Designing a minibinder against GrpE

Target, protein GrpE: MDTEEKQEINKNISKQDQEKENEEKLNNVSTLKKTNKNELNELKEKLSNNQKKIHDMQLRHLAYIENIKKKSEIEIKNIKNIKKEEFFKKIIPIIDILEDTLSFSKNSNLDKESLVQGIQLILESLLKIMYKFGVKIEGKKNEIFNPKIHHVILTENSKEIQPNHIISVTRKGFSFNNIILRKAFVIISKT

Starting binder: DEDEDDDDDEDEFKELVKLFKSGSLLAKILAEIIIEYREYFPDGDDEDVKEFLKEILKLLKKLS

A model of the two together, with the target as the first chain:
Amino acid sequence: MDTEEKQEINKNISKQDQEKENEEKLNNVSTLKKTNKNELNELKEKLSNNQKKIHDMQLRHLAYIENIKKKSEIEIKNIKNIKKEEFFKKIIPIIDILEDTLSFSKNSNLDKESLVQGIQLILESLLKIMYKFGVKIEGKKNEIFNPKIHHVILTENSKEIQPNHIISVTRKGFSFNNIILRKAFVIISKT
Amino acid sequence: DEDEDDDDDEDEFKELVKLFKSGSLLAKILAEIIIEYREYFPDGDDEDVKEFLKEILKLLKKLS
């Protein structure tokens, strides 16, 4: 065997070993790249899921805030209605004074037709205006007694009024949008 | 002893009748409604109550 042939064979063997070693390194790098790509994809999916959870939580917080705003608006509206109730309650004694003055004027020798008509016009106009704004008169003759809106001051026998029905109203009751401002004071028929 | 109390009550009623005959009782009653409005709605921001006062003022103008 020639010495040059041995050197060429050894050179070829060393080439093959280096190529095999390089191919294993390439396979190992490819395996590591694949593993890192899988880990990157898992992290991306976790990030996307967490962003989705954060977005859903933000939407729930916005809805909660909106519900608080709506509840606050309703409460403000209720407070405004309570102020209207209190205002109309303060007007009721003025109506009572007008009615008392009218009744006294009709029974007095000093009662002139123009005075009585003037008081009556004012009273009727004021009640009409209050009705327009939601204030209703409660209590009417022949109405069935209702303890939610009427207060009994007397019971009397009556031939013409059915038992437990109103004979007369001594003080008008008032309601504002179905809320009782003052119960009517009534006389009812005995059973 | 009770004459003073009786005189005071009767004098107040006679004064009310005088004020009504002069038109002052109506003005006083409607002024009380306006005063109560200002106490409960100092900023004047309720449209329904504003319209109520507007109707009351119309009634005052009609009778003056």

All structures and outcomes here come from computer prediction, and none has been measured in an experiment.

1. What does Phe13Arg/Phe52Gln do in the binder's first and third helices? Result: The pair is predicted to weaken binding, and the starting design remains the current lead. Phe13 lay against the target's Phe104, and Phe52 against its Phe87, Phe88, Ile129, Met130 and Phe133. The variant cannot be placed reliably. Polar side chains probably suit these oily surfaces poorly, though either mutation could be responsible.

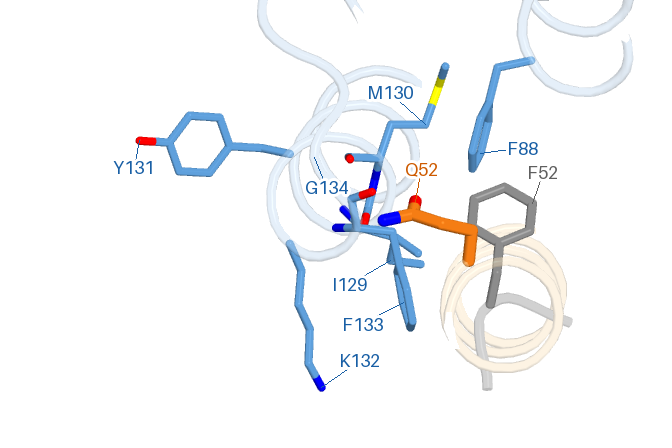
Phe52Gln, overlaid on the earlier pose near Phe88, Ile129 and Phe133, with the old side chain gray, the new one orange and target residues blue. Each close-up shows one of several predicted models, with close polar atoms joined by dashes; the text counts only contacts that most of the models share.

2. How does Val49Tyr/Glu55Asp, in the third helix, fare? Result: Predicted binding is about the same, so neither mutation is kept. Tyr49 trades valine's contact with the target's Phe87 for Lys84 and Phe88. The shorter Asp55 loses the target's Phe133 but retains Ile129 and the salt bridge to Lys132.

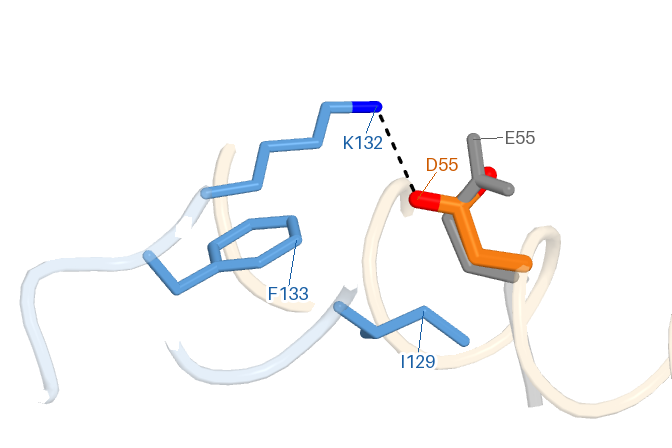
Glu55Asp beside target Ile129, Lys132 and Phe133.

3. Does Phe41Leu, in the loop after the second helix, matter? Result: It makes little difference to predicted binding and is set aside. Leucine holds on to the target's Phe87 but loses Lys83 and Lys84. The binder shifts, gaining contacts along its second helix and losing some along its first, changes that may cancel.

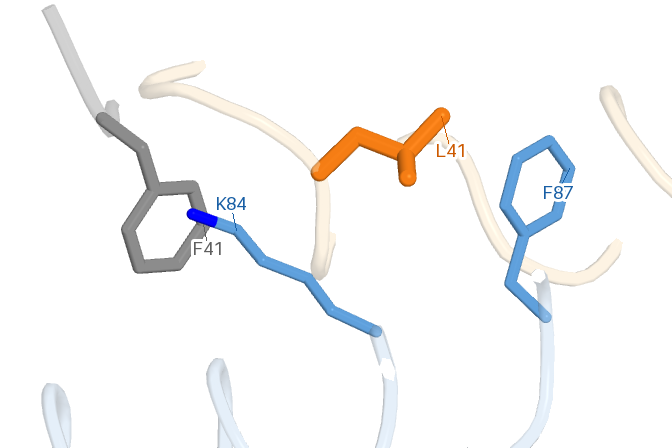
Phe41Leu near target Lys84 and Phe87, with the old binder overlaid on the new pose.

4. What follows from Phe20Ile/Tyr40Phe, in the first and second helices? Result: The current lead stands, with predicted binding essentially unchanged. Ile20 gives up the ring's contacts with the target's Leu115, Gly118 and Ile119. Phe40 meets the target's Glu86, Phe87 and Lys90 just as tyrosine did, suggesting that the hydroxyl adds little.

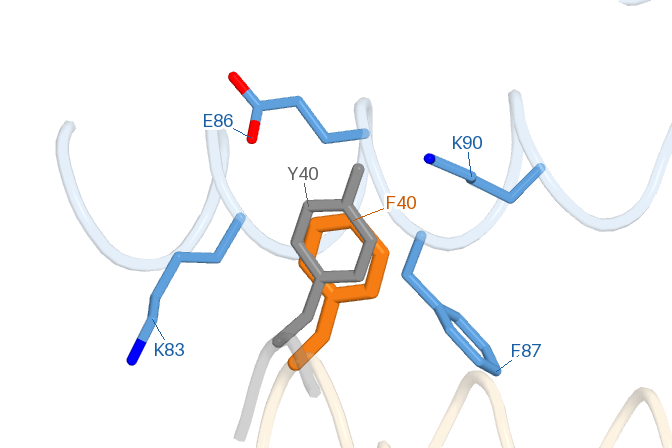
Tyr40Phe with target Lys83, Glu86, Phe87 and Lys90.

5. And Tyr40Ile alone? Result: This mutation is predicted to strengthen binding and enters the current lead. Isoleucine keeps the target's Glu86 and Phe87 while exchanging Lys90 for Lys83. Its compact, branched shape may fit better between Phe87 and the hydrocarbon stems of these charged residues.

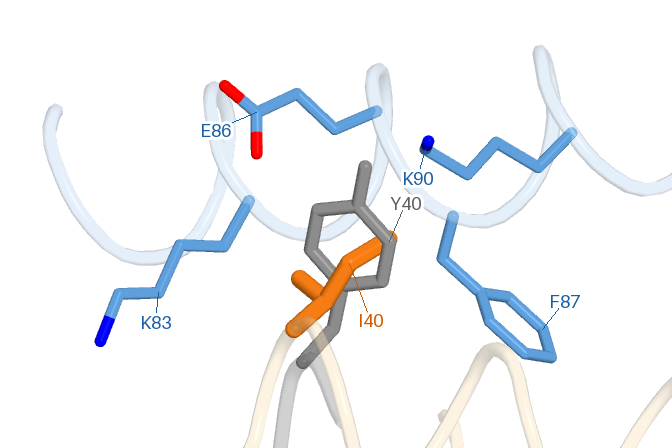
Tyr40Ile among target Lys83, Glu86, Phe87 and Lys90.

6. What does Val49Ile do in the third helix? Result: Binding is predicted to strengthen, and Ile49 joins Ile40 in the current lead. Valine reached only the target's Phe87, whereas isoleucine also reaches Lys84 and Phe88, plausibly filling space with its extra carbon. The binder's Ile56 also gains contact with the target's Leu126.

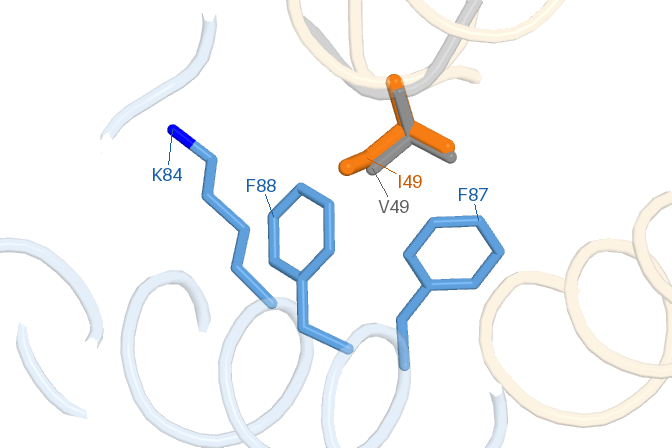
Val49Ile beside target Lys84, Phe87 and Phe88.

7. What is the effect of Phe52Ala, further along that helix? Result: It is predicted to weaken binding greatly and is discarded. In the current lead, the ring nestles among the target's Phe87, Phe88, Ile91, Ile129, Met130 and Phe133. Alanine retains only Ile129 and the binder shifts, which points to Phe52 as a hydrophobic anchor.

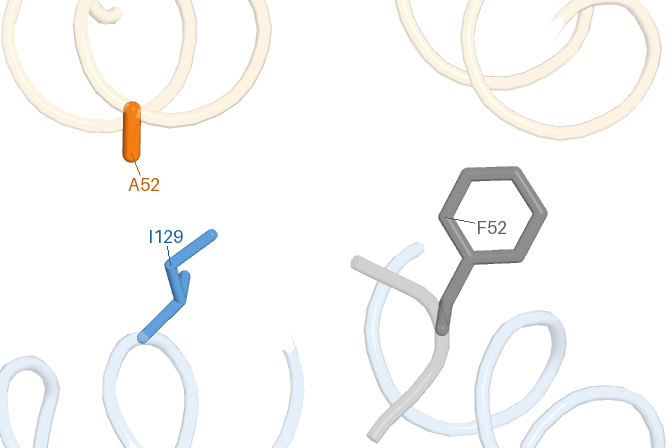
Phe52Ala near target Ile129, with the old binder overlaid on the new pose.

8. How does Ile40Leu compare in the second helix? Result: Predicted binding weakens sharply, so isoleucine stays. Leucine still meets the target's Glu86 and Phe87 but misses Lys83, and the binder's Ile56 loses the target's Leu126. The two side chains are isomers, so the branch position probably matters, although the contacts hardly explain so large a drop.

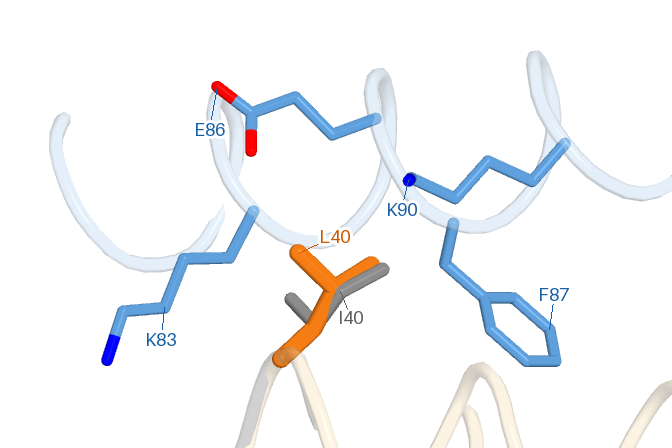
Ile40Leu with target Lys83, Glu86, Phe87 and Lys90.

9. What happens with Glu55Tyr in the third helix? Result: Much weaker binding is predicted, and the mutation is dropped. Glutamate rested on the target's Ile129 and Phe133 and formed a salt bridge with Lys132. With tyrosine, no dependable arrangement emerges. Lost charge or added bulk could be the cause, and both fit the tolerance of aspartate in round 2.

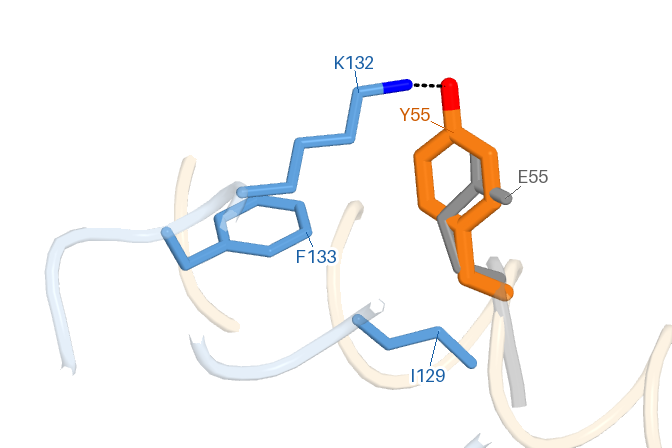
Glu55Tyr near target Ile129, Lys132 and Phe133.

10. How does Asp48Trp, early in the third helix, turn out? Result: It is predicted to weaken binding, leaving the current lead in place. Tryptophan touches the target's Lys84 and newly reaches Phe88, Phe133 and Phe176, but cannot make aspartate's salt bridge to Lys84. The binder's Ile49 and Ile56 also lose contacts. The broader surface apparently fails to repay these losses.

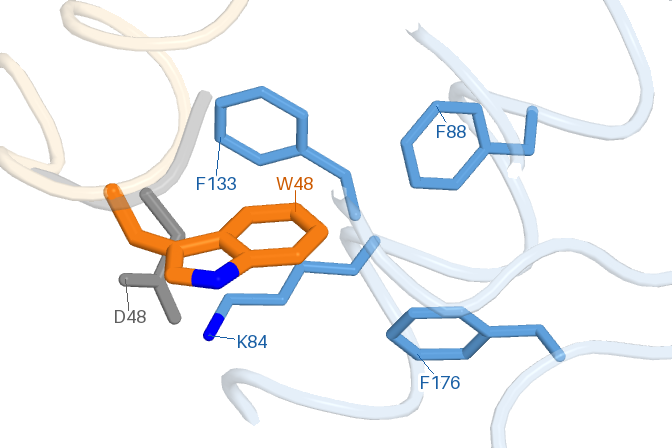
Asp48Trp among target Lys84, Phe88, Phe133 and Phe176.

11. What about the charge reversal Glu51Arg in the same helix? Result: Predicted binding holds roughly steady, and glutamate is retained. Both side chains lie against the target's Phe133, so a long hydrocarbon stem may matter more here than the charge at its tip.

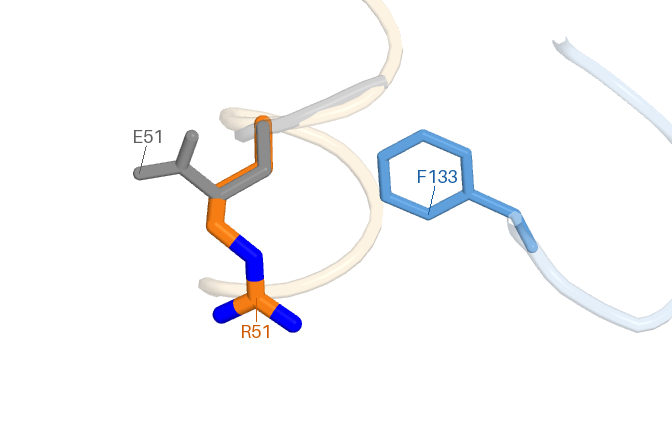
Glu51Arg beside target Phe133.

12. What does Ile29Met do in the second helix? Result: The swap is predicted to weaken binding and is not adopted. Methionine keeps the target's Ile94 but exchanges Leu98 for Ile97, while the binder's Ile56 and Leu59 lose contacts. A longer, more flexible chain may seat the binder less well on this hydrophobic stretch.

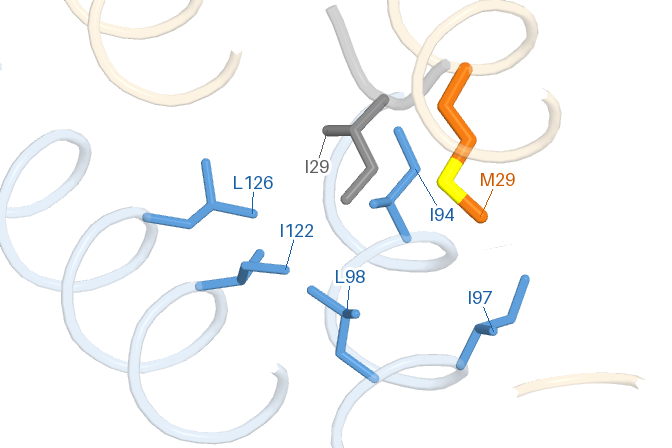
Ile29Met near target Ile94, Ile97, Leu98, Ile122 and Leu126.

13. How do the mutations in Ile40Phe/Glu55Tyr behave together? Result: They are predicted to weaken binding severely, and neither is kept. They replace residues that met the target around Phe87 and Lys132, and the binder's placement becomes uncertain. Glu55Tyr did this alone in round 9, so little can be concluded about Phe40.

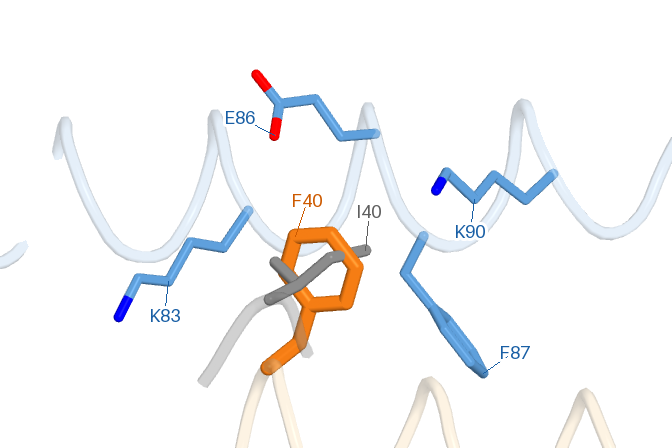
Ile40Phe with target Lys83, Glu86, Phe87 and Lys90.

14. Does Glu10Tyr, in the first helix, make a difference? Result: No appreciable change in binding is predicted, and the current lead stays. Glutamate had no lasting contact with the target, while tyrosine reaches its Phe104. An added aromatic contact need not bring a gain.

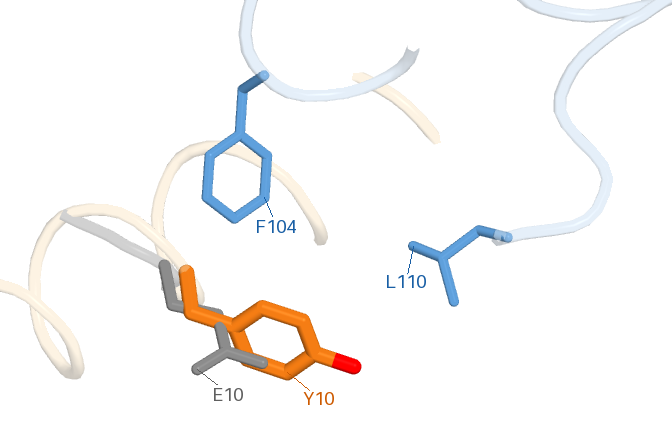
Glu10Tyr near target Phe104 and Leu110.

15. What comes of Asp48Ala in the third helix? Result: Predicted binding weakens, so aspartate remains. Alanine only grazes the target's Lys84 and Phe133, and the binder's Ile56 again loses the target's Leu126. Both a small and a large uncharged replacement now fare worse, suggesting that the salt bridge to Lys84 matters.

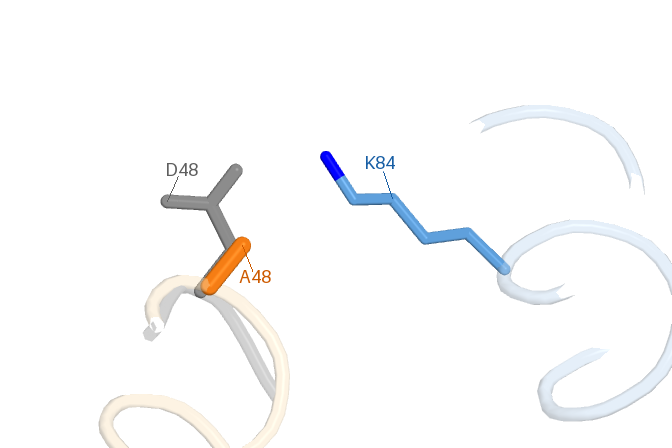
Asp48Ala beside target Lys84.

16. What does Asp6Ile/Glu32Asp do in the first and second helices? Result: The pair is predicted to strengthen binding, and both mutations pass into the current lead. Position 6 has no stable target contact before or after, and position 32 merely brushes the target's Ile94 in either form. The contacts do not explain the gain, and neither mutation can be credited separately.

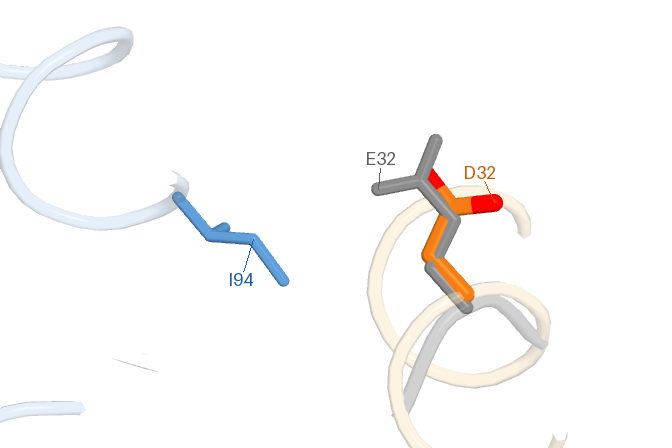
Glu32Asp near target Ile94.

17. How does Glu36Asp/Phe52Asp, in the second and third helices, fare? Result: A steep weakening of binding is predicted, and the pair is rejected. Glu36 lay against the target's Lys90 and Phe52 filled its hydrophobic patch, but the variant has no trustworthy position. Putting a charge in that patch is the likelier cause, given round 7, though Asp36 is untested alone.

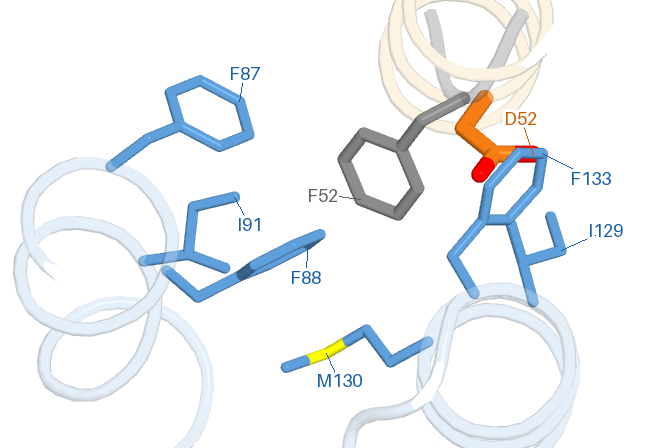
Phe52Asp, overlaid on the earlier pose among target Phe87, Phe88, Ile91, Ile129, Met130 and Phe133.

18. What follows from Ile49Tyr/Ile56Asn in the third helix? Result: Binding is predicted to weaken greatly, so the current lead is unchanged. Ile49 met the target's Lys84, Phe87 and Phe88, and Ile56 its Leu126. How the variant would sit is unclear. Tyr49 was tolerated in another setting in round 2, which casts suspicion on the polar Asn56 without isolating it.

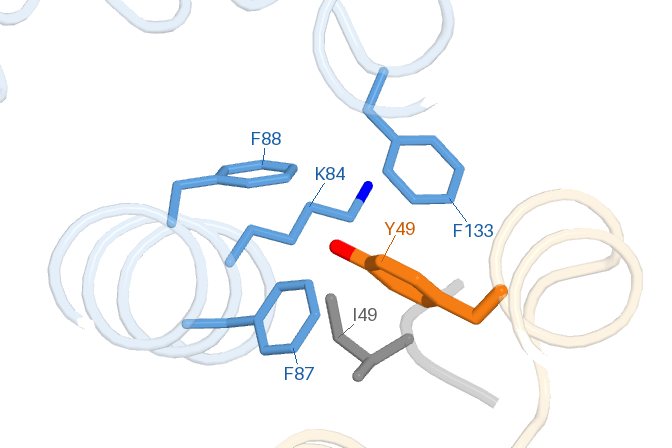
Ile49Tyr near target Lys84, Phe87, Phe88 and Phe133.

The best design is the one from round 16, carrying Asp6Ile/Glu32Asp/Tyr40Ile/Val49Ile. It is predicted to bind far more strongly than the starting binder, with a confidently modelled interface.

Final binder: DEDEDIDDDEDEFKELVKLFKSGSLLAKILADIIIEYREIFPDGDDEDIKEFLKEILKLLKKLS

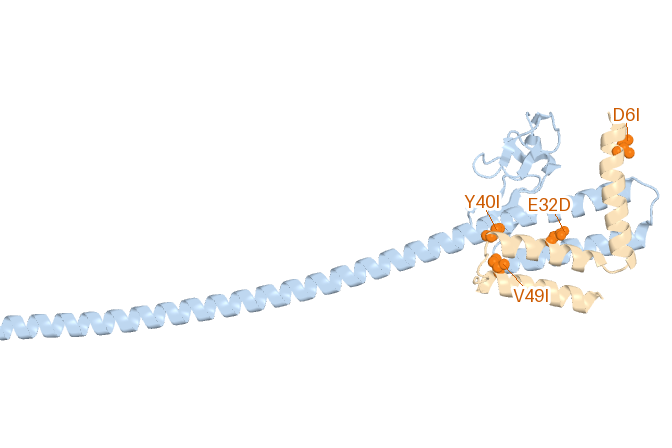
The final complex, with the target pale blue, the binder pale orange and side chains that differ from the start shown as orange spheres.

Against GrpE, the predictions favor a well-fitted hydrophobic face flanked by acidic residues. The binder's Phe52 supplies a large ring for the patch around the target's Phe87, Phe88, Ile129 and Phe133. Isoleucine is favored at binder position 40, against Lys83, Glu86 and Phe87, at 49, against Lys84, Phe87 and Phe88, and at 29, against Ile94 and Leu98. The binder's Ile56, on the target's Leu126, probably needs to stay hydrophobic too. Acidic side chains at binder positions 48 and 55 pair with the target's Lys84 and Lys132, while positions 10, 20, 41 and 51 appear more forgiving.

The predictions argue against small or polar residues at binder position 52, uncharged replacements at 48, tyrosine at 55, leucine at 40 and methionine at 29. They also caution against judging a mutation only by the contacts it adds.